User: A phenylalanine sits at the very end of my target, the IrrE N-terminal-like domain-containing protein from Clostridium. How does this antibody Fv meet it?

Target: MNIKQEKRARNWAYEKLIGIVELINAYKKGVQDKHELADYLGVTEVFLEEAISYYHSKYGVNYRIDNYVVYFDPLAILEIF

Starting Fv: VH: QVQLQQSGAELVKPGASVKLSCKASGYTFTDYPIYWVKQRPGQGLEWIGEIEPKNGKTNFNEKFKSKATLTVDKSSSTAYMQLSSLTSEDSAVYYCTRPGINNYWGQGTLVTVSA VL: DIQMTQSPASLSVSVGETVTITCRASENINYRMAWYQQKQGKSPQLLVYAAQILADGVPSRFSGSGSGTQYSLKINSLQSEDFGSYYCQHITRGTSTFGGGTKLEIK

Folding the sequences together gives this model.
Amino acid sequence: MNIKQEKRARNWAYEKLIGIVELINAYKKGVQDKHELADYLGVTEVFLEEAISYYHSKYGVNYRIDNYVVYFDPLAILEIF
Amino acid sequence: QVQLQQSGAELVKPGASVKLSCKASGYTFTDYPIYWVKQRPGQGLEWIGEIEPKNGKTNFNEKFKSKATLTVDKSSSTAYMQLSSLTSEDSAVYYCTRPGINNYWGQGTLVTVSA
Amino acid sequence: DIQMTQSPASLSVSVGETVTITCRASENINYRMAWYQQKQGKSPQLLVYAAQILADGVPSRFSGSGSGTQYSLKINSLQSEDFGSYYCQHITRGTSTFGGGTKLEIK
Repeated sequence: MNIKQEKRARNWAYEKLIGIVELINAYKKGVQDKHELADYLGVTEVFLEEAISYYHSKYGVNYRIDNYVVYFDPLAILEIF
Repeated sequence: QVQLQQSGAELVKPGASVKLSCKASGYTFTDYPIYWVKQRPGQGLEWIGEIEPKNGKTNFNEKFKSKATLTVDKSSSTAYMQLSSLTSEDSAVYYCTRPGINNYWGQGTLVTVSA
Repeated sequence: DIQMTQSPASLSVSVGETVTITCRASENINYRMAWYQQKQGKSPQLLVYAAQILADGVPSRFSGSGSGTQYSLKINSLQSEDFGSYYCQHITRGTSTFGGGTKLEIK
């Protein structure tokens, strides 16, 4: 397996295991720190950090969906009224 | 179209009270808070407080807790602010506003406190 | 209560110049910042929400930036219609605070 195929597999895993909608769902349930968030998602903190970095590179500084804004560096989820 | 229509200008004497209104239309009134904002002539904006129309819950800037009373009438989609014990310091334009991604402001109500 | 320190209080500039207005919050506000423009005699109008997101219909010469306690509004290539007052606002459920404002005048 070459490096390009491994990166594609990891990128797919980030989106599959740590969806932006699931980040928002964790926020709605009051999950705020990185340790709690990793536990909520069923992943390691390192994997979570890598996924957030992946989303930062993919979407840039922030991503808006419905009435939520997700910032990736540092991670923050805002509900806009 | 979302609109916040405020009541007309008030000329009042020191020591009196005044009740300002803000009629909302074009959106679900109970889904958003209403903010009230003060602006004295030539001065900046001051946040007075908010009211959640669904349950009547209020929060205030500490400066205005004893000055302002906020209420709503859900049936008419109208928010009210009563200002008590008026002094010349209360002479200002007062805005109601609905925060959000689409942010809406009333046209403002001028209150003039004059002996 | 969160304090918002906005600077400068006033600025005299020419059309075509680039302007930066800053707001410092007394504690981390996690992007919960909005910027407004107010023309004399008019209600304020939203320019930027969530610190960095341009409101609909606002020209791309406006941009917001910042995180934590430090935020800025930038106006590139100033136009004649951009003169007026500007305000930052910390906004969250249950509380809000405006900065002191910046009056932007023609040089």

Reply: That residue, F81, rests against HC Y32, HC P33, HC P99, LC I91 and LC R93. HC and LC mark the antibody's heavy and light chains, unprefixed residues are the target's, and numbering is sequential along each chain. Nearby, HC I101 meets I80, the first two LC loops cover strand residues including V69, Y71 and L78, and LC Y49 hydrogen-bonds to R64. All structures and binding effects here are computed, not measured.

User: What does LC Q52->M do?

Reply: Predicted binding is essentially unchanged, so the starting design remains the parent. Methionine still leans on Y71, but the backbone hydrogen bond to it disappears, as does LC I53's contact with N62. A new bond from LC Y31 to the P74 backbone may compensate.

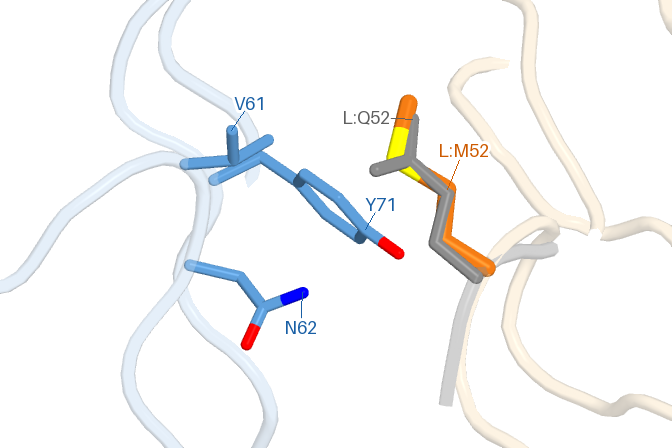
LC Q52->M beside V61, N62 and Y71, with the old side chain gray, the new one orange and target residues blue. Throughout, dashed lines are the polar contacts of just the one model drawn; a bond that most other predictions lack is treated as absent in the text.

User: And HC P99->F with LC R32->W/A50->W/R93->W?

Reply: This variant is far less likely to bind, by the model, and has no reliable placement. In the parent, little LC A50 fits against V69 and LC R32 bonds to the I77 backbone. Large rings may crowd that close approach, though no single mutation can be blamed.

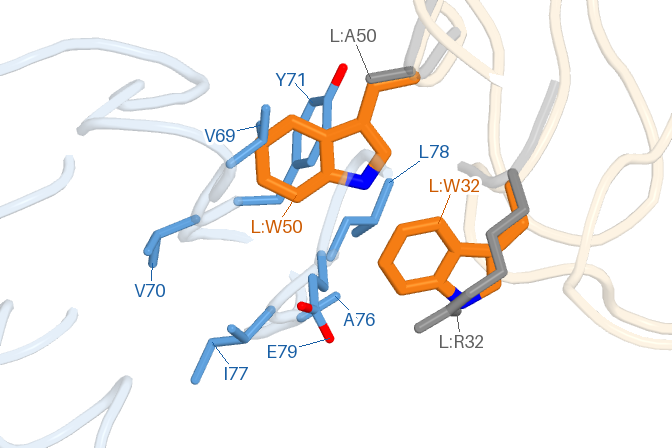
LC R32->W/A50->W laid onto the parent's pose, near V69, Y71, I77 and L78.

User: What about HC Y35->G/I101->T with LC Y31->L/Y49->V?

Reply: Predicted binding is sharply reduced, and the pose is uncertain. Every side chain shrinks, plausibly costing the parent's packing around I80, Y71 and L78 and its hydrogen bond to R64.

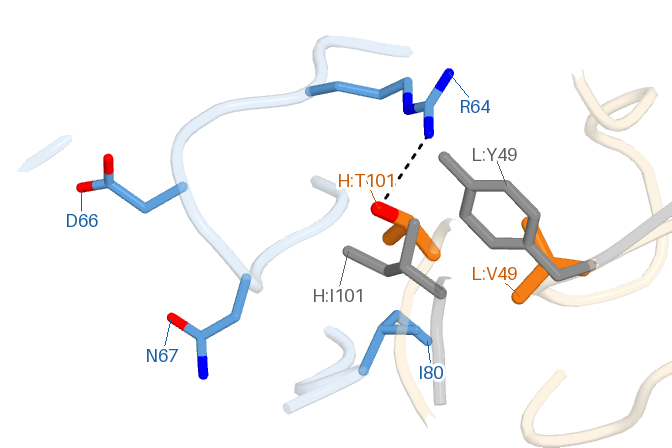
HC I101->T and LC Y49->V with R64, D66, N67 and I80.

User: How does LC Y31->F fare?

Reply: It is computed to be favorable and becomes the parent. Removing the hydroxyl ends a hydrogen bond to the D73 backbone, but the ring keeps Y71, A76 and L78 and adds P74. This largely nonpolar patch seems to value close packing above that bond.

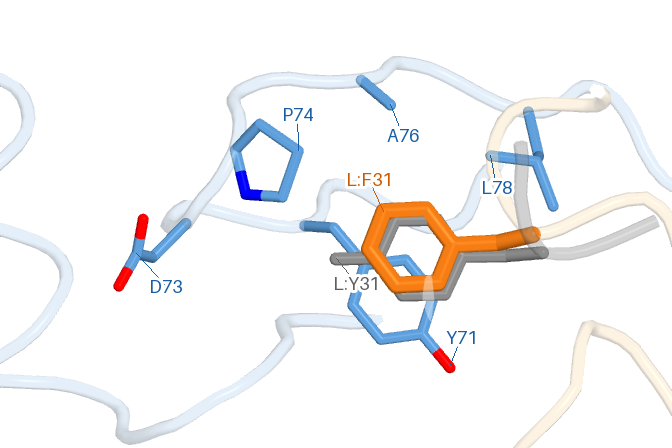
LC Y31->F among Y71, D73, P74, A76 and L78.

User: What follows from HC G100->I with LC Y49->G?

Reply: Predicted binding is greatly reduced. The LC mutation removes the hydrogen bond to R64, while HC I100 only grazes E79. F81 trades HC P33 and HC P99 for HC I101 and HC N102, and HC I101 leaves R64, suggesting a poorer fit for that loop.

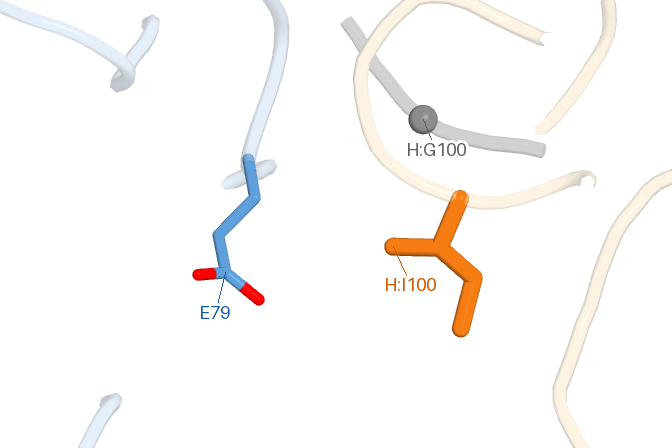
HC G100->I near E79, with the parent laid onto the variant's pose.

User: And HC Y32->H with LC N30->Q?

Reply: Predicted binding is improved, and both mutations carry forward. HC H32 merely brushes F81, where tyrosine packed, and LC Q30 adds L75 to its faint contacts with A76 and L78. F81 gains LC R93 but loses HC P99. These contacts do not clearly explain the improvement.

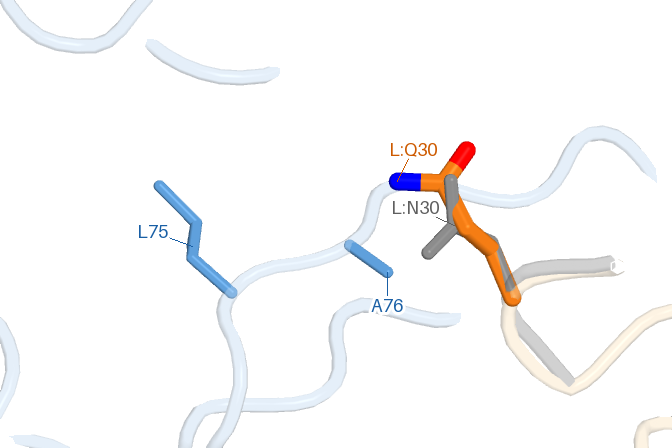
LC N30->Q beside L75 and A76.

User: What happens with HC I101->W and LC I91->F?

Reply: The pair is computed to be strongly unfavorable. Tryptophan keeps R64 and I80 and reaches V69, but the pose shifts, and LC R93 loses both F81 and a salt bridge to E79. LC position 91 has no lasting target contact before or after. Either mutation could be responsible.

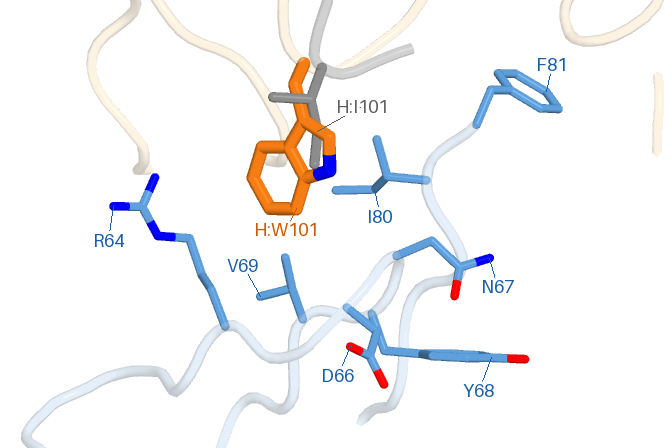
HC I101->W with R64, N67, V69, I80 and F81.

User: How about LC F31->I/A50->V?

Reply: By the model, this variant is much less likely to bind, and no trustworthy pose emerges. Isoleucine lacks the flat face that covered Y71 and P74, and valine may be too bulky where the LC A50 backbone bonds to Y71.

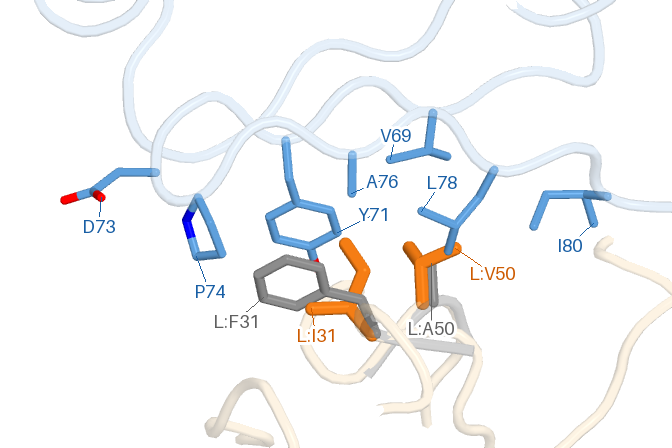
LC F31->I/A50->V laid onto the parent's pose, near V69, Y71, P74 and L78.

User: And HC H32->Y with LC Q30->W/F31->T/R93->K?

Reply: Predicted binding is greatly reduced, with no dependable structure to inspect. Small, polar threonine probably cannot replace the LC F31 ring against P74 and L78, but the other mutations may contribute.

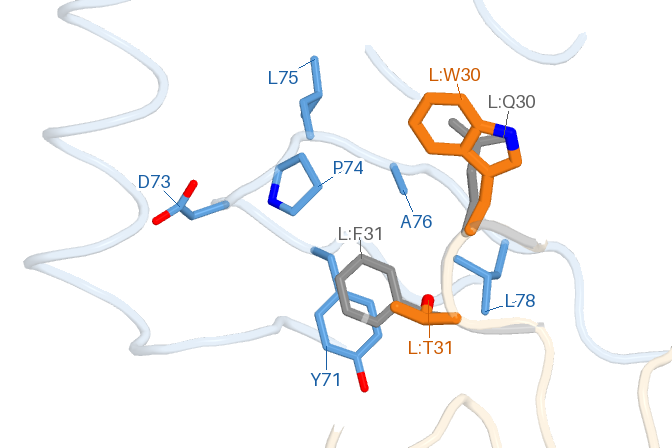
LC Q30->W/F31->T laid onto the parent's pose, near Y71, P74, A76 and L78.

User: What do HC E52->K/I101->W/N103->D and LC I53->N give?

Reply: Together they are computed to be favorable, making this the new parent. HC W101 extends beyond isoleucine's R64 and I80 to N67, V69 and F81. LC N53 swaps packing against N62 and V69 for a hydrogen bond to N62. HC K52 hardly reaches E79, and HC D103 makes no steady contact.

Elsewhere, HC H32 and HC P99 settle against F81 and LC Y49 against V69, while LC Q52 releases Y71 and LC R93 loses its salt bridge. Tryptophan's earlier result may therefore reflect its company.

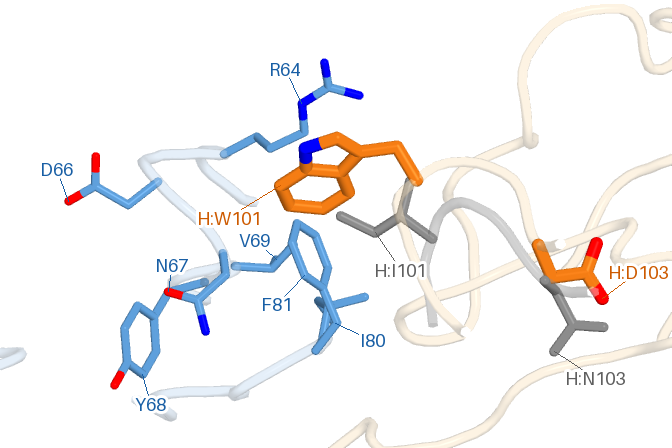
HC I101->W/N103->D with R64, N67, V69, I80 and F81.

User: What does LC F31->Y do here?

Reply: Predicted binding is reduced. The hydroxyl regains the D73 backbone bond, but the ring lets go of A76 and L78. Phenylalanine is thus preferred in both backgrounds, perhaps because that bond draws the ring away from its nonpolar neighbors.

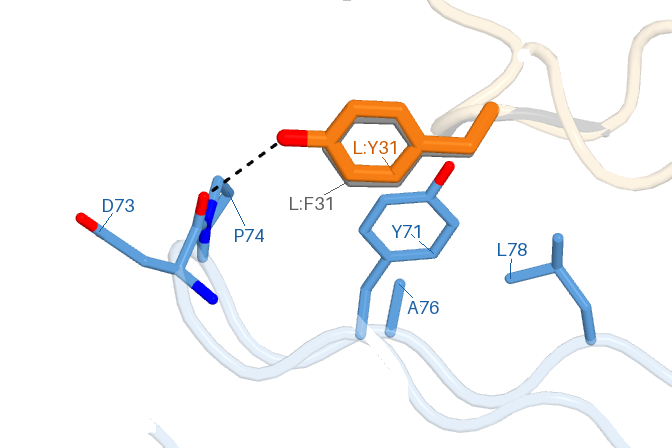
LC F31->Y among Y71, D73, P74, A76 and L78.

User: And HC H32->L/W101->Y?

Reply: This variant is less likely to bind, by the model. Leucine keeps the contact with F81, and tyrosine adds hydrogen bonds to the D66 and Y68 backbones. However, V69 loses both HC position 101 and LC Y49, and HC P99 leaves F81. Again, new polar bonds seem not to repay lost packing, though neither mutation is isolated.

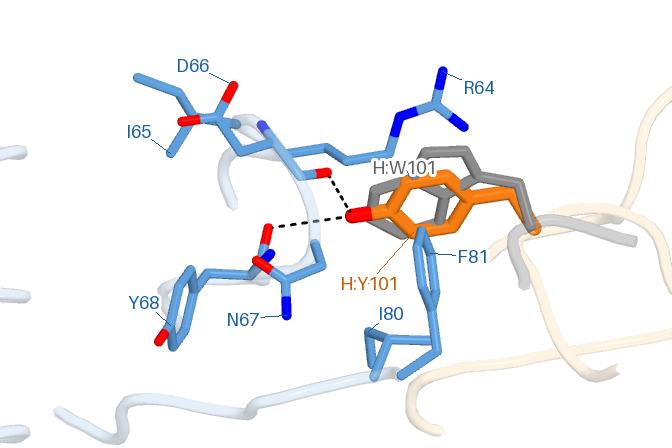
HC W101->Y with R64, D66, N67, Y68, I80 and F81.

User: What about HC Y35->F/P99->Q/G100->E with LC A51->R?

Reply: The combination is computed to be highly unfavorable, leaving the binding mode unresolved. In the parent, HC P99 lies against F81 and the other positions only skim the target. Replacing proline and glycine may reshape the loop carrying HC W101.

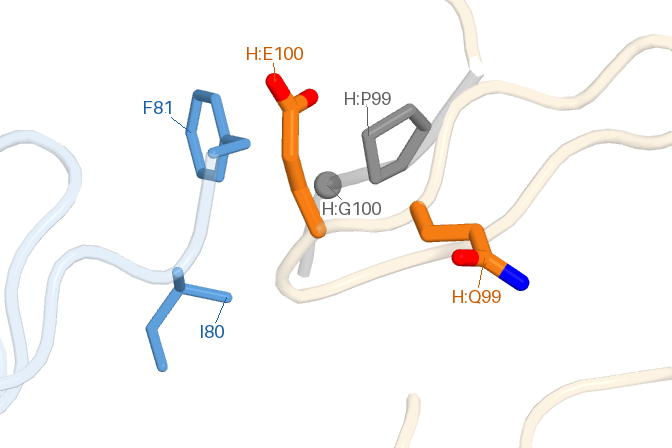
HC P99->Q/G100->E laid onto the parent's pose, beside I80 and F81.

User: How does HC D31->Y/G100->F with LC F31->E/N53->S fare?

Reply: Predicted binding is sharply reduced, without a credible pose. Glutamate would put a charge into the nonpolar patch around P74 and L78, serine may fall short of N62, and a ring at HC position 100 could strain its loop.

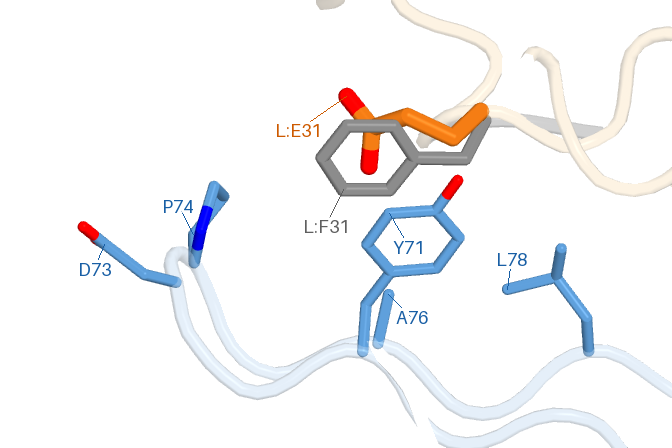
LC F31->E laid onto the parent's pose, among Y71, D73, P74, A76 and L78.

User: And LC Q30->K/F31->L/R32->V/A50->S?

Reply: The model finds it far less likely to bind and cannot place it with confidence. Valine cannot reproduce arginine's bond to the I77 backbone, and the aromatic ring beside Y71 is gone. Packing against A76 and V69 may suffer too.

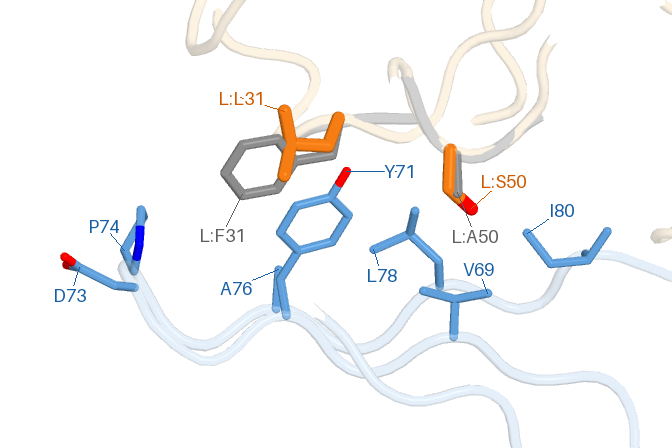
LC F31->L/A50->S laid onto the parent's pose, near V69, Y71, A76 and L78.

User: What does HC W101->I do alone?

Reply: Predicted binding is greatly reduced. Isoleucine holds R64 and I80 but gives up N67, V69 and F81. HC H32 also leaves F81 and LC Y49 leaves V69, although LC Q52 regains Y71. This isolates tryptophan as important in this parent, probably because its broad ring bridges the strand and the target's tail.

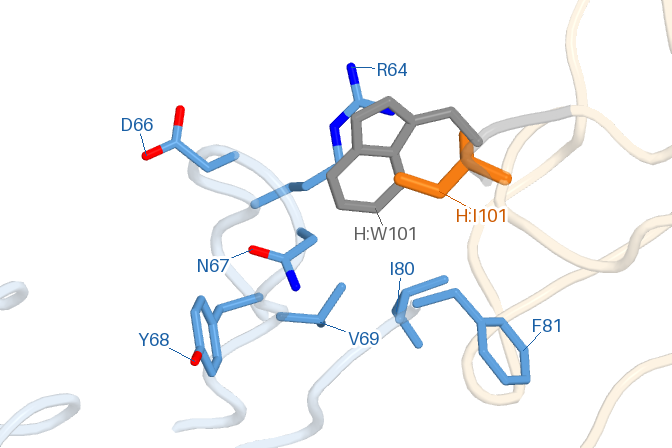
HC W101->I with R64, N67, V69, I80 and F81.

User: Which design is best overall, and what does this target want?

Reply: The best carries HC Y32->H/E52->K/I101->W/N103->D and LC N30->Q/Y31->F/I53->N. Its predicted binding is greatly improved over the start, and its interface is modelled with confidence.

Final Fv: VH: QVQLQQSGAELVKPGASVKLSCKASGYTFTDHPIYWVKQRPGQGLEWIGEIKPKNGKTNFNEKFKSKATLTVDKSSSTAYMQLSSLTSEDSAVYYCTRPGWNDYWGQGTLVTVSA VL: DIQMTQSPASLSVSVGETVTITCRASENIQFRMAWYQQKQGKSPQLLVYAAQNLADGVPSRFSGSGSGTQYSLKINSLQSEDFGSYYCQHITRGTSTFGGGTKLEIK

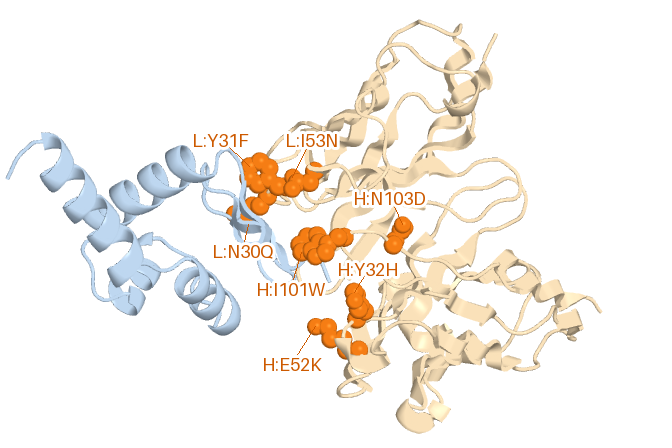
The whole final complex, with the target pale blue, the binder pale orange and side chains that differ from the start as orange spheres.

The predictions favor aromatic anchors, each supported by a single mutation: tryptophan at HC 101, spanning R64, N67, V69, I80 and F81, and phenylalanine at LC 31, covering Y71, P74, A76 and L78.

Support for the surrounding positions is less direct. HC H32, HC P33 and HC P99 cradle F81 with their rings, and small LC A50 sits close to V69 and Y71. LC R32, LC Y49 and LC N53 supply hydrogen bonds to the I77 backbone, R64 and N62, respectively.

The predictions discourage trading either anchor's packing for extra hydrogen bonds. Variants that remove the ring at LC 31, enlarge HC G100 or LC A50, or shrink LC Y49 are all computed to be strongly unfavorable, although each also carries other mutations.